Interviewer: Our starting design is an antibody Fv against a metal-dependent transcriptional regulator from Bacillota.

The target: MLHREFAEENYLEAIYILSLEKDEVRNMDLANYLEYKRPTVTRMLKKLENKGLIIYGEDKIIRLTEESKIFCEKMYARHKYLTDAFIRLGID

The starting design: VH: EVQLVESGGGVVQPGGSLRLSCVASGFTFSKSGMNWVRQAPGKGLEWVAFVSADGSRKYYAESVRGRFTISRDDSKNTVFLQMDSLRPEDTAIYYCAKEQGAFLFNERPGGFAHWGQGTLVTVSS VL: QSALTQPASVSGSPGQSITISCTGTTSDVGKLKSVSWYQQHPGKAPKAIIFDTDNELSGISNRFSGSKFGNTASLTISGLQAEDEADYYCAANADPTTLLFGGGTKVTVL

Structure prediction before any mutation:
Amino acid sequence: MLHREFAEENYLEAIYILSLEKDEVRNMDLANYLEYKRPTVTRMLKKLENKGLIIYGEDKIIRLTEESKIFCEKMYARHKYLTDAFIRLGID
Amino acid sequence: EVQLVESGGGVVQPGGSLRLSCVASGFTFSKSGMNWVRQAPGKGLEWVAFVSADGSRKYYAESVRGRFTISRDDSKNTVFLQMDSLRPEDTAIYYCAKEQGAFLFNERPGGFAHWGQGTLVTVSS
Amino acid sequence: QSALTQPASVSGSPGQSITISCTGTTSDVGKLKSVSWYQQHPGKAPKAIIFDTDNELSGISNRFSGSKFGNTASLTISGLQAEDEADYYCAANADPTTLLFGGGTKVTVL
């Protein structure tokens, strides 16, 4: 189901990856990772929250919704499977 | 302090070969995709090649496919561009560029967040 | 091939706002999903200013903003200053595995 813009998927991926390394992902973590100004990140976080893709509450911790987690996990698993296959076969 | 330093440029005859290197520092090299982008004298920018962070994806501009090979050696924090069958139209400054973040789900060139100073390749007879 | 069209030059006076367009041709890049913008001063390497159409990079002046409508992305420079005189390039994917730059726009500050 394609209902997200390319930029939105980039943000979800970044949040997912950061969540594998940190217990709490905050605006500053995401802004530093993406190298964006914090107001730019804030605008996208509100957009993602309005679309039900993240939860960004008063504690300022960014959380993926279950739907977004499942999406990122499926994409991560597919990417890892294809990458592992290419490496095992020596294919560029 | 991301730094990218290209080397290996020079003058070569048509049909010749040249190998460019780009040594990276100031970030976790193994987590970043890398690109080569070139600029002919007095002309605009042209994307040339991409290699993903884990090396499993390599993509090329149509103009260089089959002649150029991008590779990386994470133990040396270095990305390479092997250029074979060089043509006069390959004459350009070649820049090494780092992708934004480590977008493992995005398996393509996207955003060139940091650039080196460039190295000049001249192909002339 | 250049599938992204930019004006060759744009000029403005100090303090004015200018806009640089970047238009994709036809179906392959007709809907610009993600556009990046780069600034290049003479003799220097390019520098990233905007990713994903309107995401502003840290360390870049707030006077730079990006937008998109249909098949055209725009870079707006407000409060034009002498140091903004440079070449500006847009970039976007032509297909899932390749990227194209526009032809570049020379900005002149009068």

How does it sit?

Designer: All structures and binding effects here are computed, not measured. Numbering is sequential along each chain. In heavy-chain CDR-H3, the backbones of L104 and F105 hydrogen-bond to target E13, and the F105 ring lies against target C72, M75 and Y76. Light-chain CDR-L2 and nearby framework residues follow the target's E35 to K37 loop.

Interviewer: Would the heavy-chain N106->S/light-chain L57->K mutant outcompete the starting design?

Designer: Plausibly not; they look evenly matched in the prediction. Heavy-chain 106 loses only a glancing contact with target N10. Light-chain 57 trades packing against target E35 and Y36 for a salt bridge to E35, perhaps an even exchange. The starting design remains the current lead.

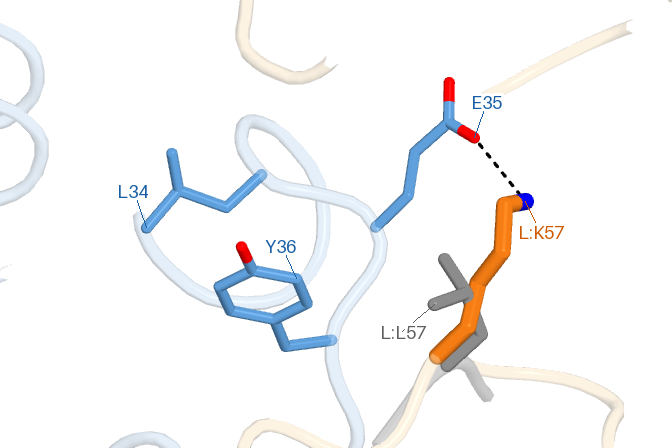
Light-chain L57->K, with the old side chain gray, the new one orange, and target L34, E35 and Y36 blue. Throughout, dashed lines are the polar contacts of just the one model drawn; the text counts only contacts that most of the models share.

Interviewer: Is heavy-chain E107->D bad news for binding?

Designer: No, the predicted news is neutral. The shorter aspartate gives up both a hydrogen bond and packing with target H79, suggesting that these contribute little. The glutamate stays.

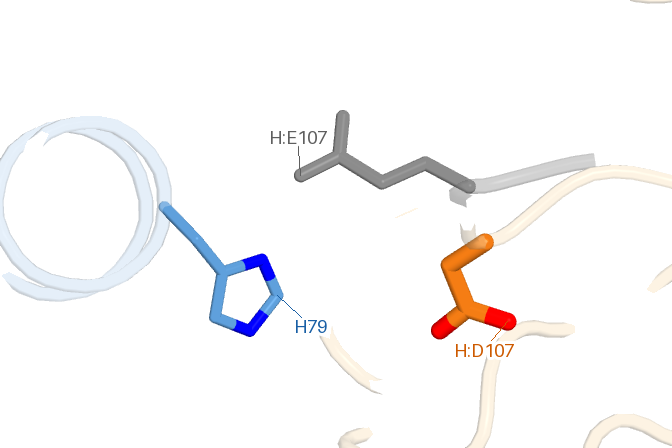
Heavy-chain E107->D beside target H79.

Interviewer: Does light-chain D52->S/L57->I still hold onto the target as well?

Designer: No, it is predicted to hold on far less well, and is dropped. Light-chain D52 hydrogen-bonds to target N10 and Y36, whereas serine merely grazes target A7 and Y36. The isoleucine keeps leucine's contact with target Y36 but loses E35. The missing hydrogen bonds may explain the decline, though either substitution could contribute.

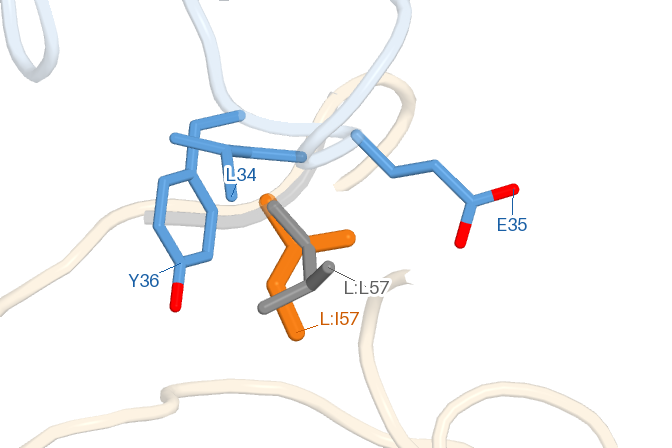
Light-chain L57->I with target L34, E35 and Y36.

Interviewer: Would heavy-chain D54->E outcompete the current lead?

Designer: Yes, the prediction suggests it would, and it becomes the current lead. The longer glutamate actually makes less contact with target T83, while heavy-chain L104 gains packing against target Y76. The benefit may be indirect, since the local contacts don't explain it.

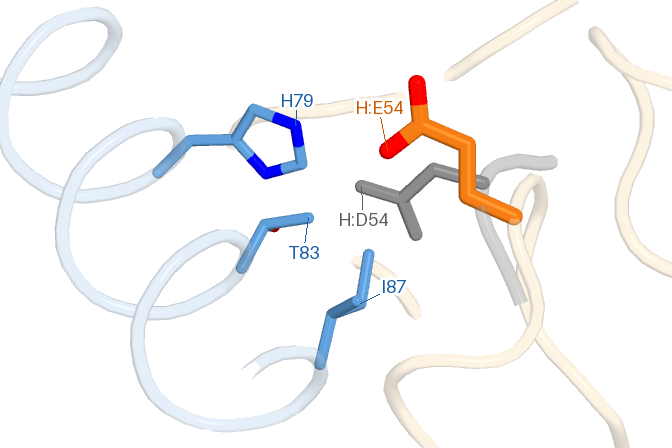
Heavy-chain D54->E near target H79, T83 and I87.

Interviewer: Frankly, is heavy-chain G111->K bad news?

Designer: No, good news: predicted binding rises, and the lysine is carried forward. Glycine has no lasting contact with the target, while lysine reaches far enough to brush target F6 and N10. Such faint contact leaves the reason uncertain.

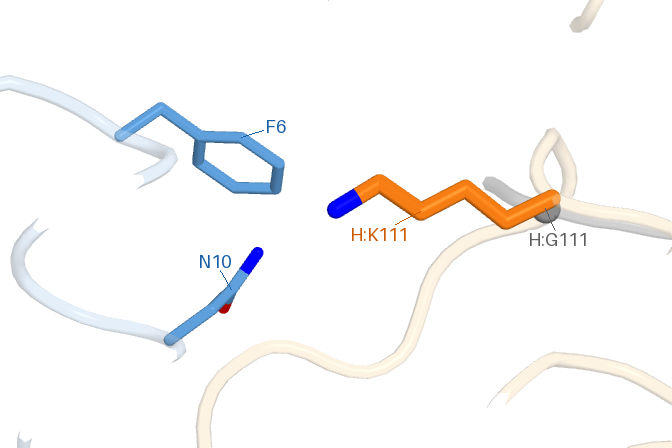
Heavy-chain G111->K near target F6 and N10.

Interviewer: Does heavy-chain A102->P/F105->W hold on as well as the current lead?

Designer: Yes, and even better in the prediction, so both substitutions are kept. Proline preserves alanine's backbone hydrogen bond to target Y33 and also rests against that residue. Tryptophan retains phenylalanine's contacts, extends to target Y16 and adds a hydrogen bond to target E13, which its ring NH can donate. Nearby, heavy-chain N106 gains hydrogen bonds to target E13, and heavy-chain L104 meets target I17. A stiffer loop and a better-filled pocket are both plausible, but neither substitution can take the credit alone.

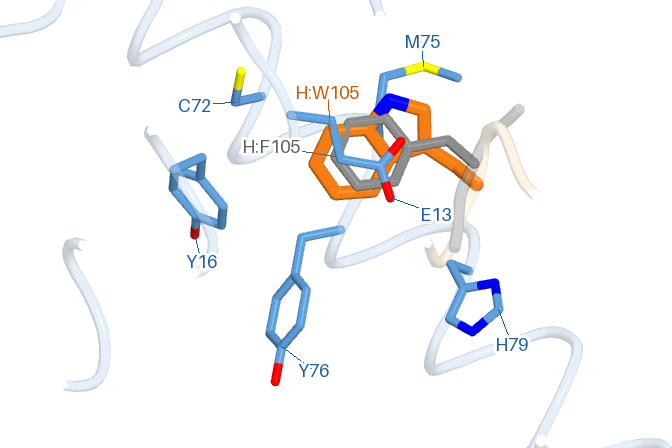
Heavy-chain F105->W among target E13, Y16, C72, M75, Y76 and H79.

Interviewer: Would heavy-chain L104->K beat that new lead?

Designer: Plausibly not; the modelled binding is about equal, so leucine stays. Lysine loses target I17 but still lies against target Y76 and H79, adding a backbone hydrogen bond to the latter. Its long hydrocarbon stem probably stands in for leucine.

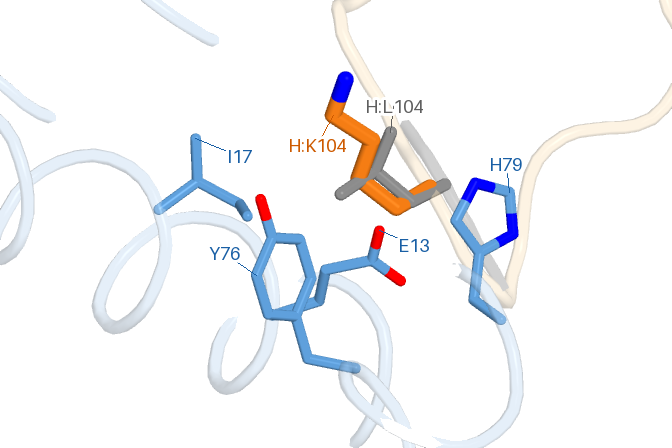
Heavy-chain L104->K with target E13, I17, Y76 and H79.

Interviewer: Is heavy-chain S56->I/light-chain N55->R bad news for binding?

Designer: Yes, predicted binding suffers badly, and neither is kept. Isoleucine improves on serine's faint contact by packing against target F86 and I87. Arginine, however, loses asparagine's hydrogen bond to target Y11, and neighbouring light-chain E56 loses its salt bridge to target K37 and its backbone bond to target T40. The bulky, positive arginine may unsettle CDR-L2, though the pairing prevents firm blame.

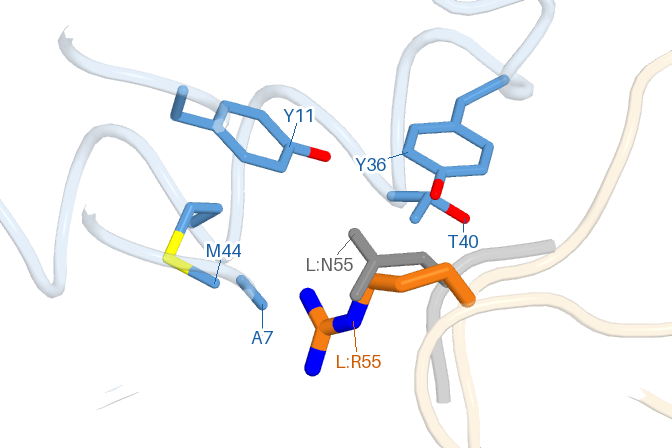
Light-chain N55->R with target A7, Y11, Y36, T40 and M44.

Interviewer: Does light-chain E56->L keep as good a hold?

Designer: Yes, it is expected to hold just as well, though without a gain it isn't adopted. The salt bridges to target K37 and R43 disappear, while backbone hydrogen bonds to target K37 and T40 persist. The backbone seems to matter more here than the charge.

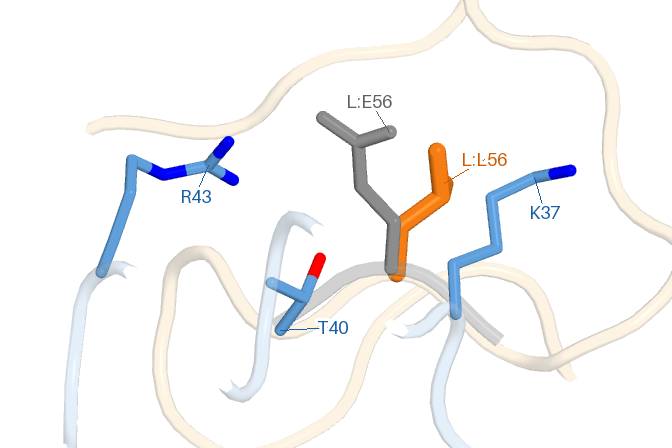
Light-chain E56->L beside target K37, T40 and R43.

Interviewer: Would heavy-chain P102->E outcompete the current lead?

Designer: Probably not; the prediction has them level, and proline stays. Glutamate makes the same backbone hydrogen bond and packing with target Y33, so proline's rigidity appears unnecessary.

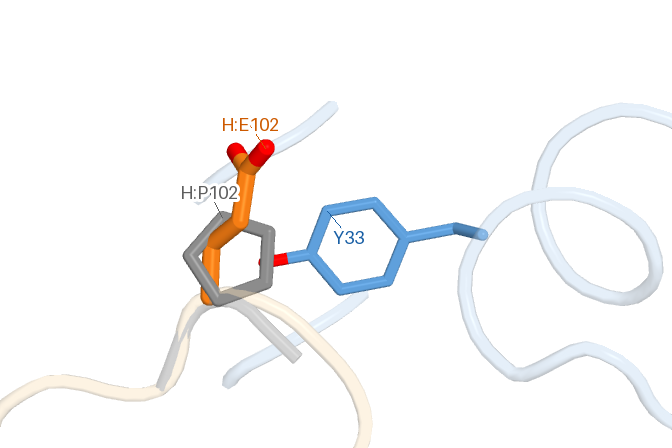
Heavy-chain P102->E beside target Y33.

Interviewer: Does light-chain S58->N spell trouble?

Designer: No, its computed effect is neutral, and serine is retained. The side-chain hydrogen bond to the backbone of target E35 goes, but the bond between the two backbones survives, which may be enough.

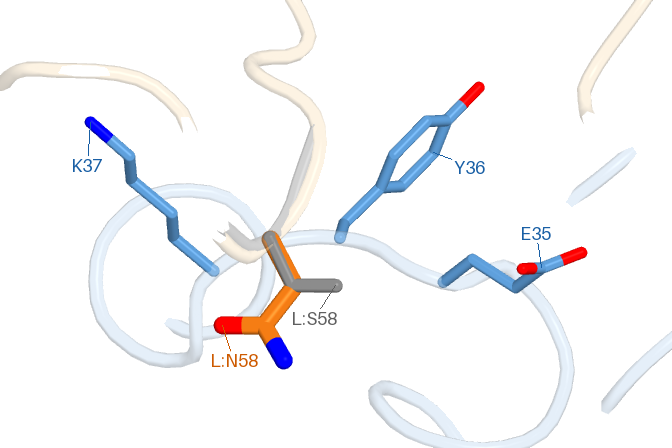
Light-chain S58->N with target E35, Y36 and K37.

Interviewer: Does heavy-chain R57->F still hold on as well?

Designer: Yes, about equally in the prediction, leaving the current lead unchanged. Arginine has no stable target contact, whereas phenylalanine settles against target F86. Elsewhere, heavy-chain K31 loses its salt bridge to target E21, possibly offsetting that gain.

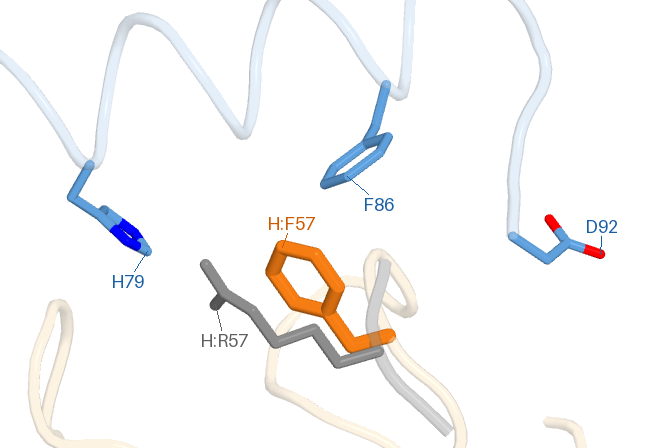
Heavy-chain R57->F near target H79, F86 and D92.

Interviewer: Would heavy-chain S56->N win against the current lead?

Designer: Plausibly not; a tie is predicted, so serine stays. Asparagine meets target F86 more fully, and heavy-chain E54 gains a hydrogen bond to target T83. Extra contact on this helix seems to buy little.

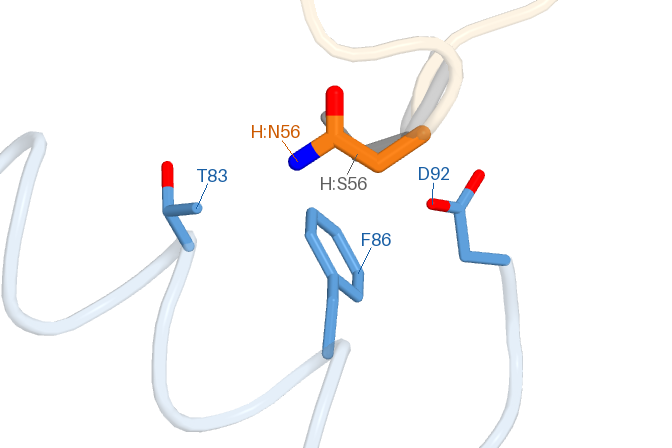
Heavy-chain S56->N near target T83, F86 and D92.

Interviewer: Is heavy-chain R57->Y/light-chain E56->Y bad news?

Designer: No, predicted binding is about the same, and the current lead stands. The heavy-chain tyrosine adds packing against target F86. The light-chain tyrosine keeps glutamate's backbone bonds but loses its salt bridges, while light-chain D54 pairs with target R43, perhaps compensating.

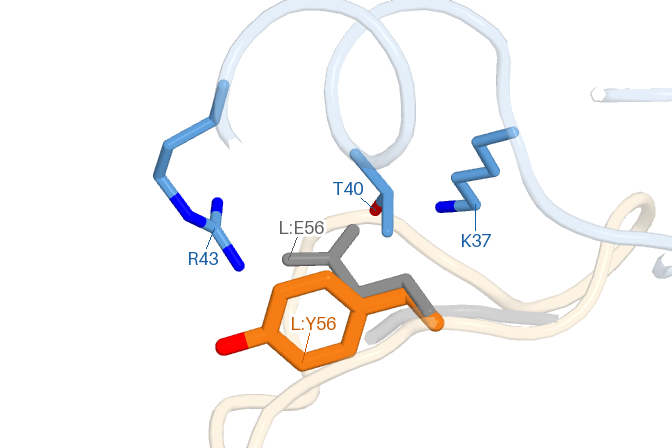
Light-chain E56->Y beside target K37, T40 and R43.

Interviewer: Does light-chain D52->R hold the target as well as before?

Designer: No, its predicted hold is far weaker, and it is rejected. In the current lead, the aspartate simply rests against target A7. Arginine also reaches target F6, but light-chain N55 shifts its hydrogen bond from target Y11 to Y36, and heavy-chain N106 loses its backbone bond to target E13. A long, positive side chain here may disturb both loops.

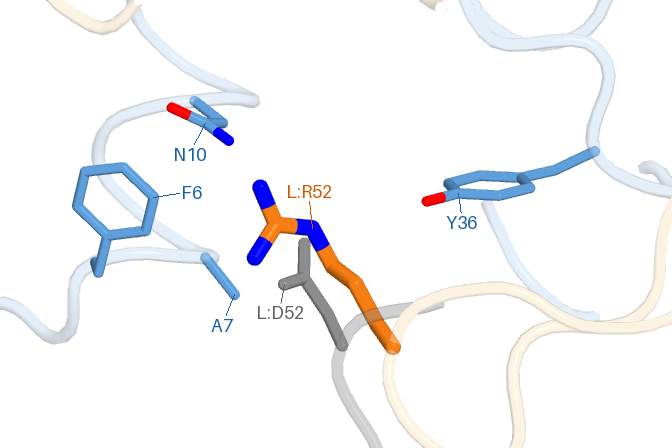
Light-chain D52->R with target F6, A7, N10 and Y36.

Interviewer: Which design comes out best overall?

Designer: The one carrying heavy-chain D54->E/A102->P/F105->W/G111->K, with the light chain unchanged. It is predicted to bind far better than the start, and its interface is modelled with confidence.

Its sequences are: VH: EVQLVESGGGVVQPGGSLRLSCVASGFTFSKSGMNWVRQAPGKGLEWVAFVSAEGSRKYYAESVRGRFTISRDDSKNTVFLQMDSLRPEDTAIYYCAKEQGPFLWNERPGKFAHWGQGTLVTVSS VL: QSALTQPASVSGSPGQSITISCTGTTSDVGKLKSVSWYQQHPGKAPKAIIFDTDNELSGISNRFSGSKFGNTASLTISGLQAEDEADYYCAANADPTTLLFGGGTKVTVL

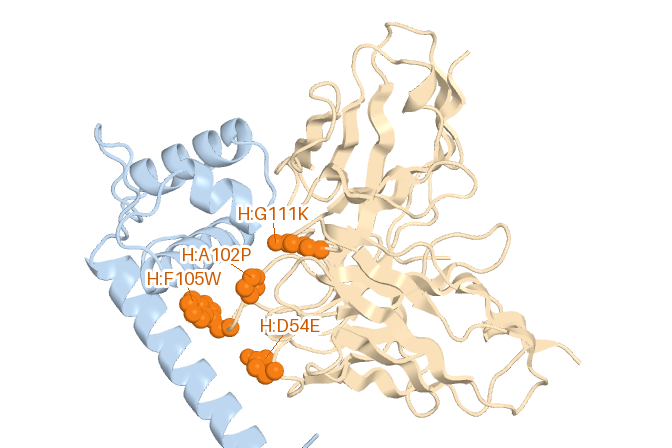
The whole final complex, with the target pale blue, the binder pale orange and side chains that differ from the start as orange spheres.

Interviewer: So what does this target want from a binder?

Designer: The predictions favor two anchors. One is heavy-chain CDR-H3, with the backbones of 104 to 106 bonded to target E13 and a large aromatic at 105 against target Y16, C72, M75 and Y76. Tryptophan there does well alongside proline or glutamate at heavy-chain 102, either of which contacts target Y33. Heavy-chain 104 accepts leucine or lysine, both offering hydrocarbon surface. Glutamate at heavy-chain 54 and lysine at heavy-chain 111 are also favored, for less clear reasons.

The other anchor is light-chain CDR-L2, where 56 and 58 bond through their backbones to target K37 and E35 and tolerate different side chains. The predictions favor keeping the compact, polar light-chain D52 and N55, and avoiding arginine at 52 in particular. Every mutant altering either position fares far worse, although only D52->R isolates the effect. Extra packing against target F86 brings no predicted gain.